Biochemist: The target is cytochrome b561 from Pseudomonadaceae: MIRFHGQAATHNAGLLIGRLCRHFHHKGSIETMEDGAQVRFDFGQCRMRAVAEHLLLDCQVADEPAGQRMRFVLEDHLLRFARHETLQLEWQAAPLEDDA

The starting nanobody is: EVQLVESGGGLVQAGGSLRLSCAASGFSVSVKGMTWYRQAPGKEREWVAAITPSGSTQYADSVKGRFTISRDNSKNTVYLQMNSLKPEDTAVYYCNVHKDPFSSGGDDYWGQGTQVTVSS

Co-folded model of the target and the binder:
Amino acid sequence: MIRFHGQAATHNAGLLIGRLCRHFHHKGSIETMEDGAQVRFDFGQCRMRAVAEHLLLDCQVADEPAGQRMRFVLEDHLLRFARHETLQLEWQAAPLEDDA
Amino acid sequence: EVQLVESGGGLVQAGGSLRLSCAASGFSVSVKGMTWYRQAPGKEREWVAAITPSGSTQYADSVKGRFTISRDNSKNTVYLQMNSLKPEDTAVYYCNVHKDPFSSGGDDYWGQGTQVTVSS
């Protein structure tokens, strides 16, 4: 299992999460939550949250190829949906199940 | 029609450098993520490096600091600069783009591959 985080500064995190969920509805399963949503694809899952002036992404996938697919899918759609906003998405590796 | 054509492979001494190219047609390399894989004889295909639509890069631990993925949108081409080559880098190198980005088991587009041989 591989875990990684994404984040972007944006005034529109909630709106972007809504757009992603509507688009991803036909591609995976969506579970809405108080602070955002979780999407599950056959290659992995992503928890999306709107926190302050940030969009936060927490991704879990089986292997490195699945991780790259997740990044490609998320970036492609976020860049397209944020067309009037300069969105800079940053990715960070995350340790499995710990706080190191 | 999507096509990927790798070039730039060859025979090189350990410690040397090569630059691989992946010329794409049928789509824009600025819109899709692109990945380099490699496969040595008798081994499974191994992920090497990736570049996202925004230009973010990721590398396998075995090549970090030695390989650099980049792209040139005007030539619709992705590159893999390989420095400090080692015999264990010997493999056929392939570029890849997803046909269905939402299916992990589906067909992808692959190039024909380019052979890299690193002699000691």

Structural biologist: All structures and binding effects here are computed predictions, not measurements.

Biochemist: Numbering each chain sequentially, the first round makes the binder swaps I51W+S103Y. What happens?

Structural biologist: Ile51 in CDR2 grazes target Phe72, and the backbone of Ser103 in CDR3 hydrogen-bonds to target Arg69. Predicted affinity is lower, so the starting design remains the incumbent. Neither new ring makes much contact, and the Arg69 bond disappears, suggesting added bulk without useful packing.

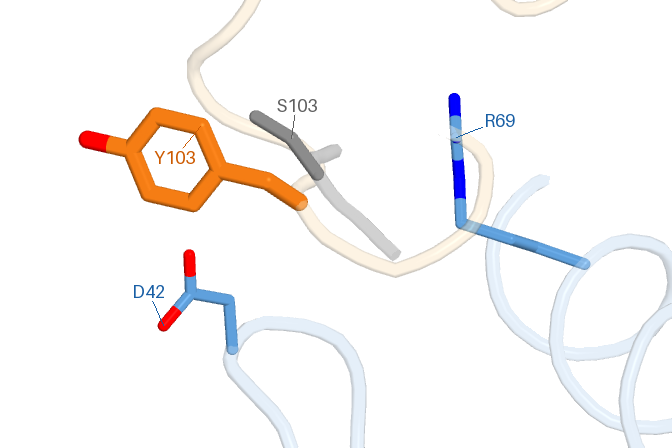
S103Y beside target Asp42 and Arg69, with the old side chain gray, the new orange and the target blue. Dashes in these pictures mark polar contacts in a single prediction; the text counts only contacts that most of the models share.

Biochemist: What about S56Y+F102T?

Structural biologist: Ser56 brushes target Glu75, Leu89 and Trp91, while Phe102 nestles among target Phe24, Lys27, Phe41, Val73 and His77. The pair is predicted to diminish binding. Tyr56 rests against target Arg71 and Trp91, but Thr102 keeps only Lys27 and Val73. The lost aromatic contacts probably outweigh the gain.

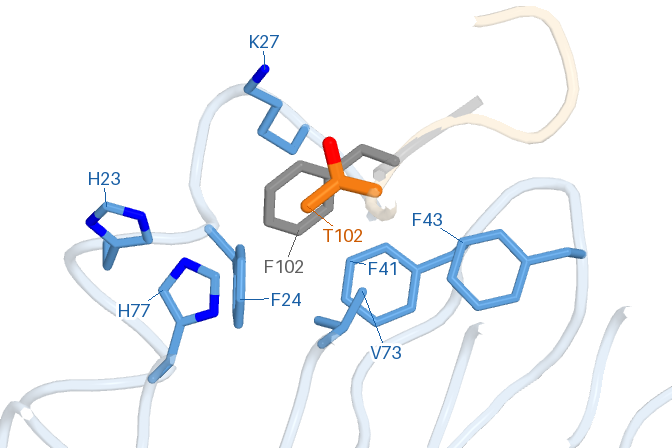
F102T among target Phe24, Lys27, Phe41 and Val73.

Biochemist: And P53A+F102W?

Structural biologist: Pro53 lies against target Phe72 and Glu75, and Phe102 occupies that aromatic pocket. Predicted affinity is much lower. Ala53 trades its packing for a backbone bond to target Asp76. Trp102 reaches target Gly28, Val39 and Arg40 but leaves Val73 and His77, so it may be too large to sit as phenylalanine does.

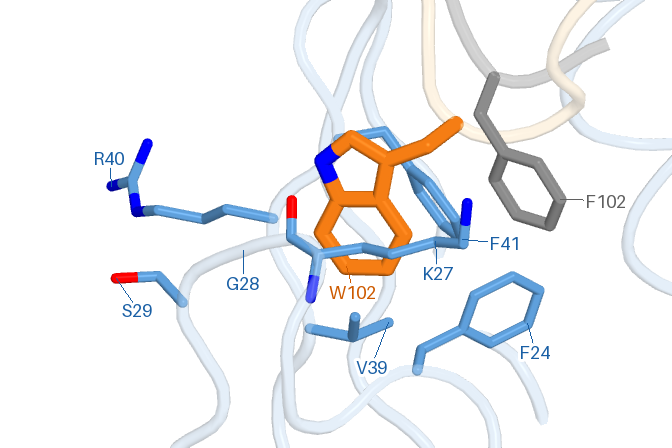
F102W with target Phe24, Lys27, Val39 and Phe41.

Biochemist: How does I51L+F102G fare?

Structural biologist: Ile51 only skims target Phe72, whereas Phe102 fills the pocket. These swaps are predicted to destabilize the complex severely, and no reliable pose emerges. Removing the ring is a likelier cause than the conservative leucine, though the two aren't separated.

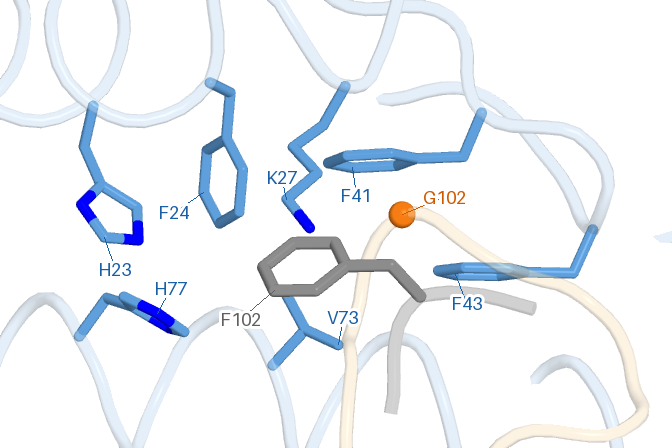
F102G amid target Phe24, Phe41, Val73 and His77.

Biochemist: What does G33S+S54A do?

Structural biologist: Gly33 in CDR1 lightly touches target Phe72, and Ser54 bonds to target Glu75 through both backbone and hydroxyl. The pair is expected to reduce affinity sharply. Without a dependable pose, I can only suggest crowding at position 33 or a poor fit for alanine at 54.

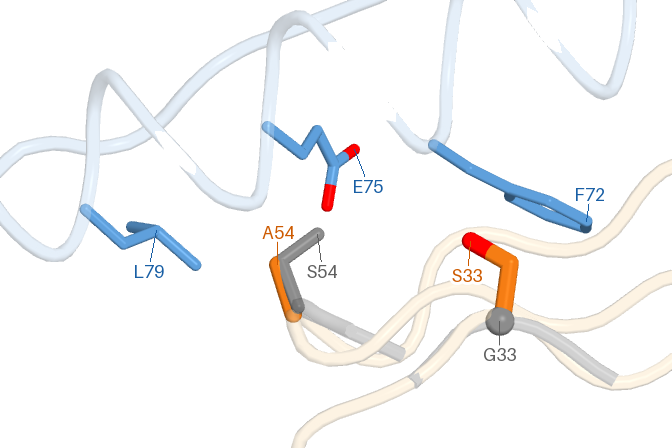
G33S+S54A laid onto the earlier pose, near target Phe72 and Glu75.

Biochemist: And V31I+S54G?

Structural biologist: Val31 grazes target Asp76, and Ser54 holds target Glu75. Predicted affinity is higher, making this the incumbent. Ile31 still makes little contact, Gly54 keeps the backbone bond, and binder Ser56 gains a bond to Glu75. Neither swap earns sole credit, but the hydroxyl at 54 looks dispensable, which casts suspicion on G33S in the previous round.

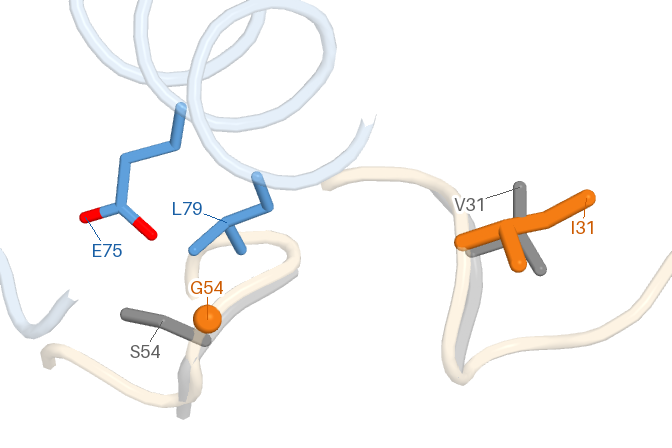
V31I+S54G with target Glu75 and Leu79.

Biochemist: What comes of T35V+S103R?

Structural biologist: Thr35 brushes target Phe72, and Ser103 makes its backbone bond to target Arg69. This is predicted to boost binding, so both swaps join the incumbent. Val35 presses against target Gln68 and Phe72, Arg103 preserves the backbone bond, and binder Gln58 gains a bond to target Glu64, though some other contacts lapse. Replacing threonine's hydroxyl with a methyl plausibly suits the Phe72 ring, but arginine may contribute too.

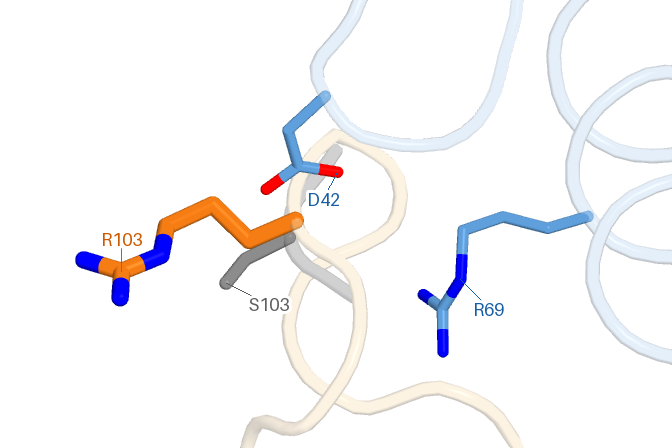
S103R beside target Asp42 and Arg69.

Biochemist: How about P53I+R103S?

Structural biologist: Pro53 now contacts target Phe72, Glu75 and Asp76, while the Arg103 backbone bonds to target Arg69. Predicted affinity is far lower, with no trustworthy pose. Earlier designs accommodate Ser103, so I suspect isoleucine, which lacks proline's compact, loop-stiffening ring.

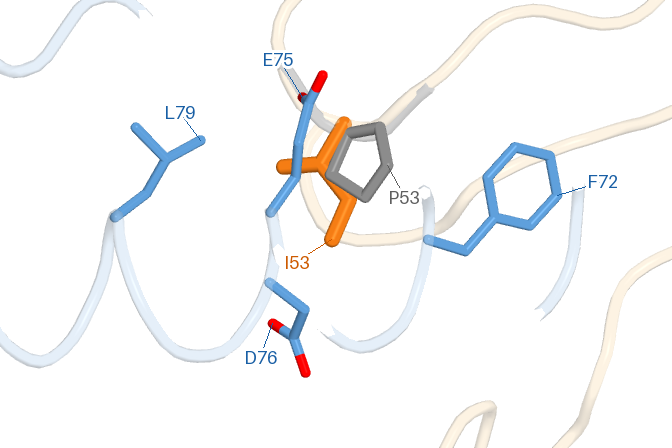
P53I laid onto the earlier pose, by target Phe72, Glu75 and Asp76.

Biochemist: And G33R+I51T?

Structural biologist: Both original residues just reach target Phe72. The combination is predicted to diminish binding greatly, and its placement is uncertain. Glycine's sparse contact may conceal a tight space, or a backbone shape that other residues adopt poorly.

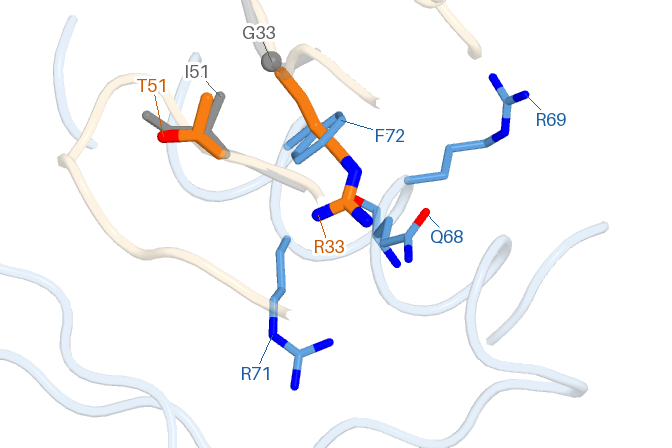
G33R+I51T overlaid on the earlier pose, near target Gln68, Arg69, Arg71 and Phe72.

Biochemist: What happens with G33L+S104Y?

Structural biologist: Gly33 borders target Phe72, and Ser104 bonds to target Asp42 through backbone and side chain. This round is expected to reduce affinity steeply, leaving no convincing pose. Tyrosine may disrupt the Asp42 bonds, but three different replacements of Gly33 now accompany large losses, each alongside another swap.

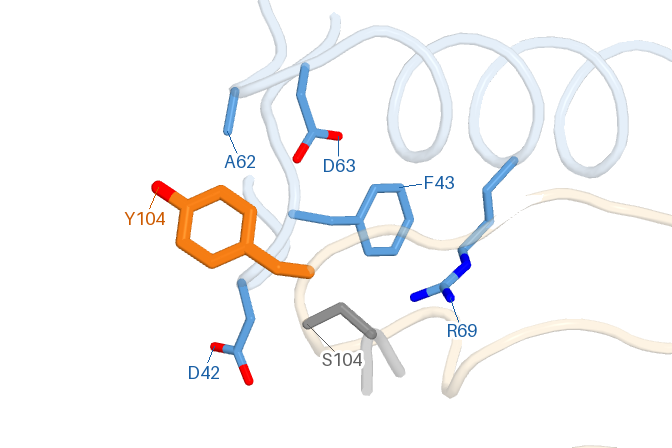
S104Y with target Asp42, Phe43 and Arg69.

Biochemist: What about T52V+P53V?

Structural biologist: Thr52 lies against target Arg71, Phe72 and Glu75, hydrogen-bonding to the glutamate, and Pro53 rests on the same helix. The swaps are predicted to destabilize the complex greatly. New contacts can't be assigned, but valine supplies neither threonine's hydroxyl nor proline's backbone constraint, and either loss could matter.

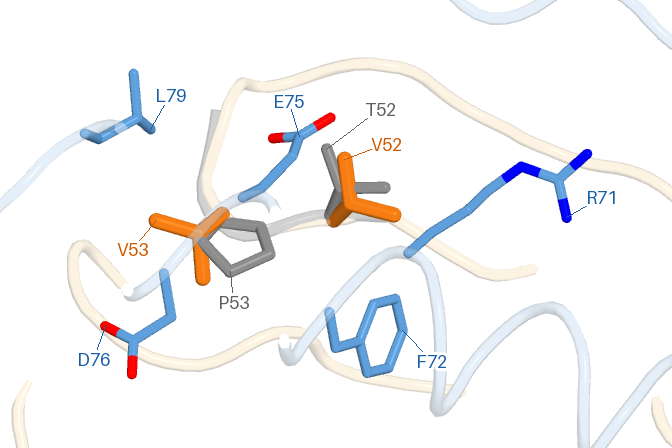
T52V+P53V laid onto the earlier pose, along target Arg71, Phe72, Glu75 and Asp76.

Biochemist: And P53Y+D108Y?

Structural biologist: Pro53 meets target Phe72, Glu75 and Asp76, while Asp108 forms a salt bridge with target Arg69. Predicted affinity is much lower, and the pose is unresolved. Tyrosine might crowd the helix at one site, and it removes the complementary charge at the other.

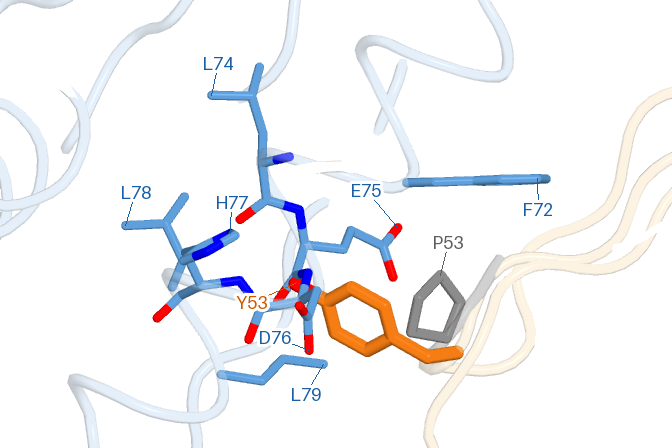
P53Y overlaid on the earlier pose, near target Phe72, Glu75, Asp76 and Leu79.

Biochemist: How does H98P+F102G do?

Structural biologist: His98 leans on target Arg69 and Phe72, and Phe102 sits in the aromatic pocket. Together they are predicted to diminish binding severely when swapped, with no reliable pose. Glycine presumably leaves the pocket empty, while proline may distort the base of CDR3.

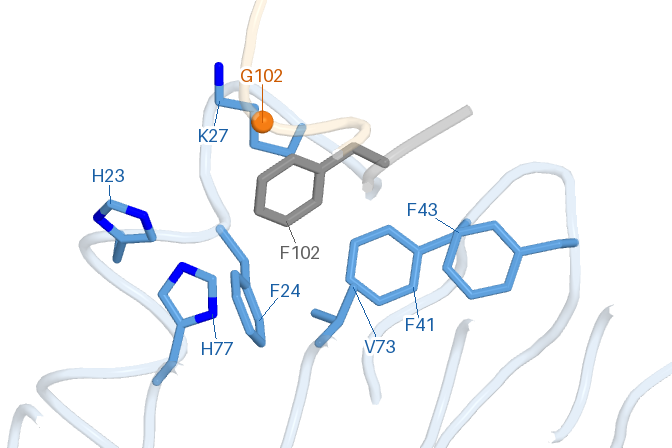
F102G laid onto the earlier pose, among target Phe24, Phe41, Val73 and His77.

Biochemist: What of G55H+Q58W?

Structural biologist: Gly55 skims target Glu75, and Gln58 hydrogen-bonds to target Glu64. Predicted affinity is far lower. His55 adds little contact, Trp58 exchanges the bond for packing against target Arg71, and binder Trp47 loses target Pro65. The extra bulk may unsettle this edge, though these modest changes don't fully explain the drop.

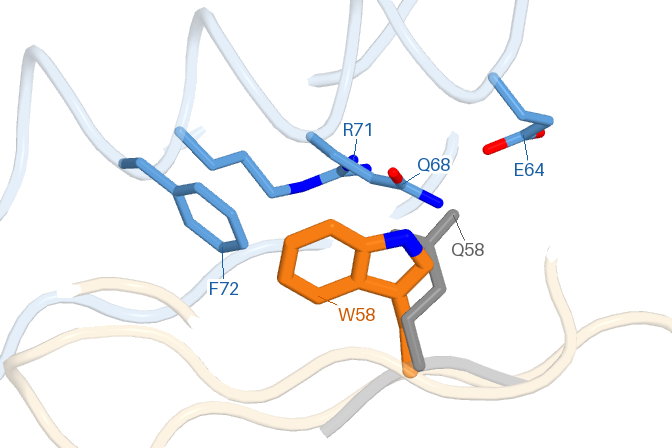
Q58W with target Glu64, Gln68, Arg71 and Phe72.

Biochemist: And I31Y+F102V?

Structural biologist: Ile31 brushes target Asp76, and Phe102 spans the pocket. This pair is expected to reduce affinity greatly. Tyr31 stays peripheral, while Val102 retains target Phe24, Phe41 and Val73 but loses Lys27 and His77. CDR3 backbone bonds to target Arg69 and Asp42 also vanish, suggesting that a small hydrophobic residue cannot seat the loop as well.

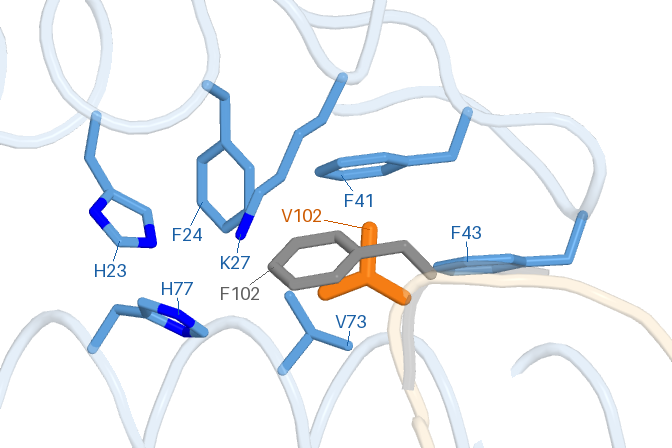
F102V amid target Phe24, Lys27, Phe41, Val73 and His77.

Biochemist: What does S56F+S104K give?

Structural biologist: Ser56 lightly contacts target Glu75, Leu89 and Trp91, and Ser104 bonds to target Asp42. The changes are predicted to destabilize the complex substantially. Lys104 lies against target Asp42 and Phe43, keeping the backbone bond but not the side-chain one. Phe56 meets target Leu79 and Arg80, and binder Thr52 switches its bond from target Glu75 to Asp76, hinting that CDR2 is displaced.

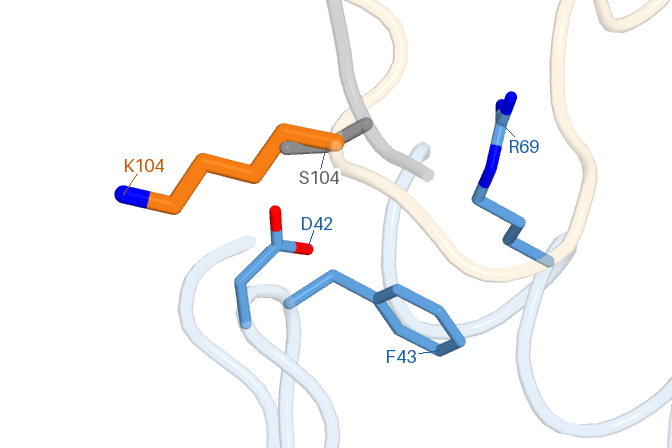
S104K beside target Asp42, Phe43 and Arg69.

Biochemist: And S56K+H98Y?

Structural biologist: Ser56 has those same light contacts, and His98 rests on target Arg69 and Phe72. Predicted affinity is much lower. Tyr98 keeps both partners and Lys56 reaches target Leu79, but the binder shifts, losing Val35 and Ala50 packing on target Gln68 and the Thr52 bond to target Glu75. Either larger side chain could be pushing it out of register.

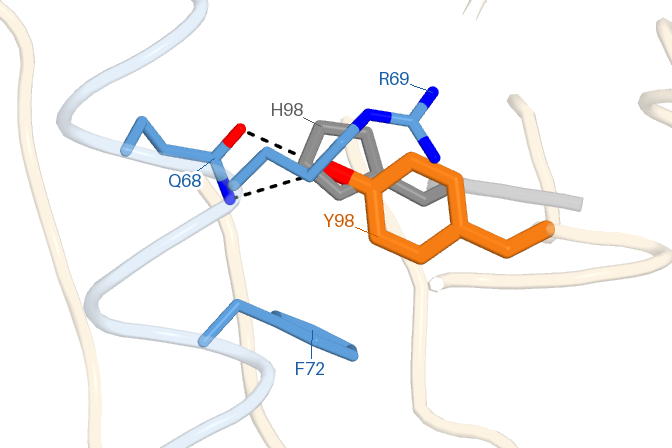
H98Y with target Gln68, Arg69 and Phe72.

Biochemist: How about Q58T+H98P?

Structural biologist: Gln58 bonds to target Glu64, and His98 contacts target Arg69 and Phe72. The pair is predicted to diminish binding sharply. Thr58 bonds to target Gln68 instead, binder Val35 loses that glutamine, and Pro98 keeps only Arg69. Uncovering Phe72 and constraining the loop are plausible costs.

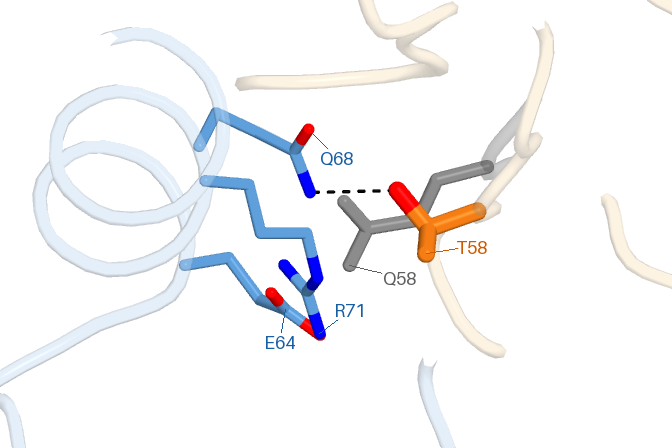
Q58T near target Glu64, Gln68 and Arg71.

Biochemist: And P101L+F102W?

Structural biologist: Pro101 grazes target Phe43, Arg69 and Val73, next to Phe102 in the pocket. This is expected to reduce affinity greatly, and no dependable pose results. Tryptophan may again fit poorly, and losing proline could loosen the turn that presents the ring.

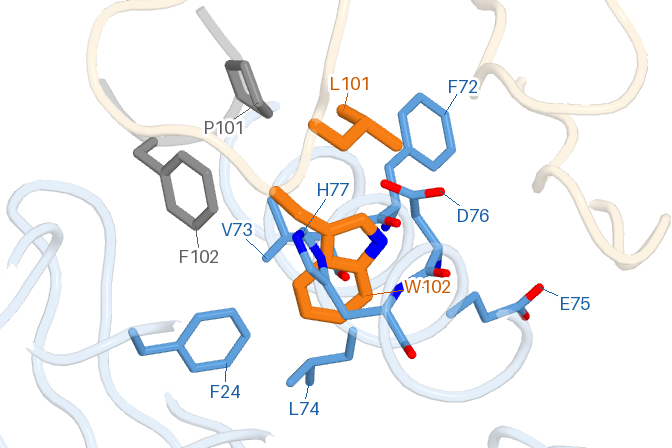
P101L+F102W laid onto the earlier pose, by target Phe24, Phe72, Val73 and His77.

Biochemist: Which design is best overall?

Structural biologist: The incumbent from round seven, carrying V31I+T35V+S54G+S103R, has higher predicted affinity than the start. Its sequence is: EVQLVESGGGLVQAGGSLRLSCAASGFSVSIKGMVWYRQAPGKEREWVAAITPGGSTQYADSVKGRFTISRDNSKNTVYLQMNSLKPEDTAVYYCNVHKDPFRSGGDDYWGQGTQVTVSS

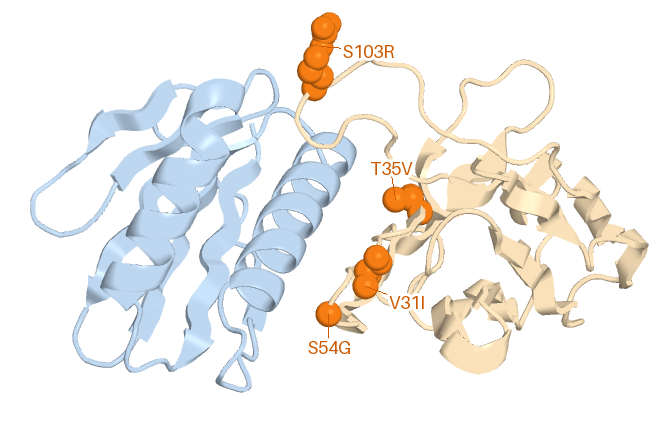
The whole final complex, with the target pale blue, the binder pale orange and side chains changed from the start as orange spheres.

Biochemist: What does this target want from a binder?

Structural biologist: The interface is confidently modelled, but swaps come in pairs, so individual preferences are inferences. The predictions most consistently favor phenylalanine at binder position 102, filling the pocket formed by target Phe24, Lys27, Phe41, Val73 and His77. Nearby, they favor CDR3 backbone bonds and an acidic Asp108 facing target Arg69, with small, polar Ser104 for target Asp42.

Around target Gln68 and Phe72, they favor close packing from binder Val35, Trp47, Ala50, Pro53 and His98. Binder Thr52 and the Gly54 backbone supply hydrogen bonds to target Glu75, as Gln58 does to target Glu64.

They argue against shrinking or enlarging binder Phe102, replacing Pro53 or His98, giving Gly33 a side chain, and adding bulk at 56, 58 or 104. A position that makes little contact does not necessarily have room to spare.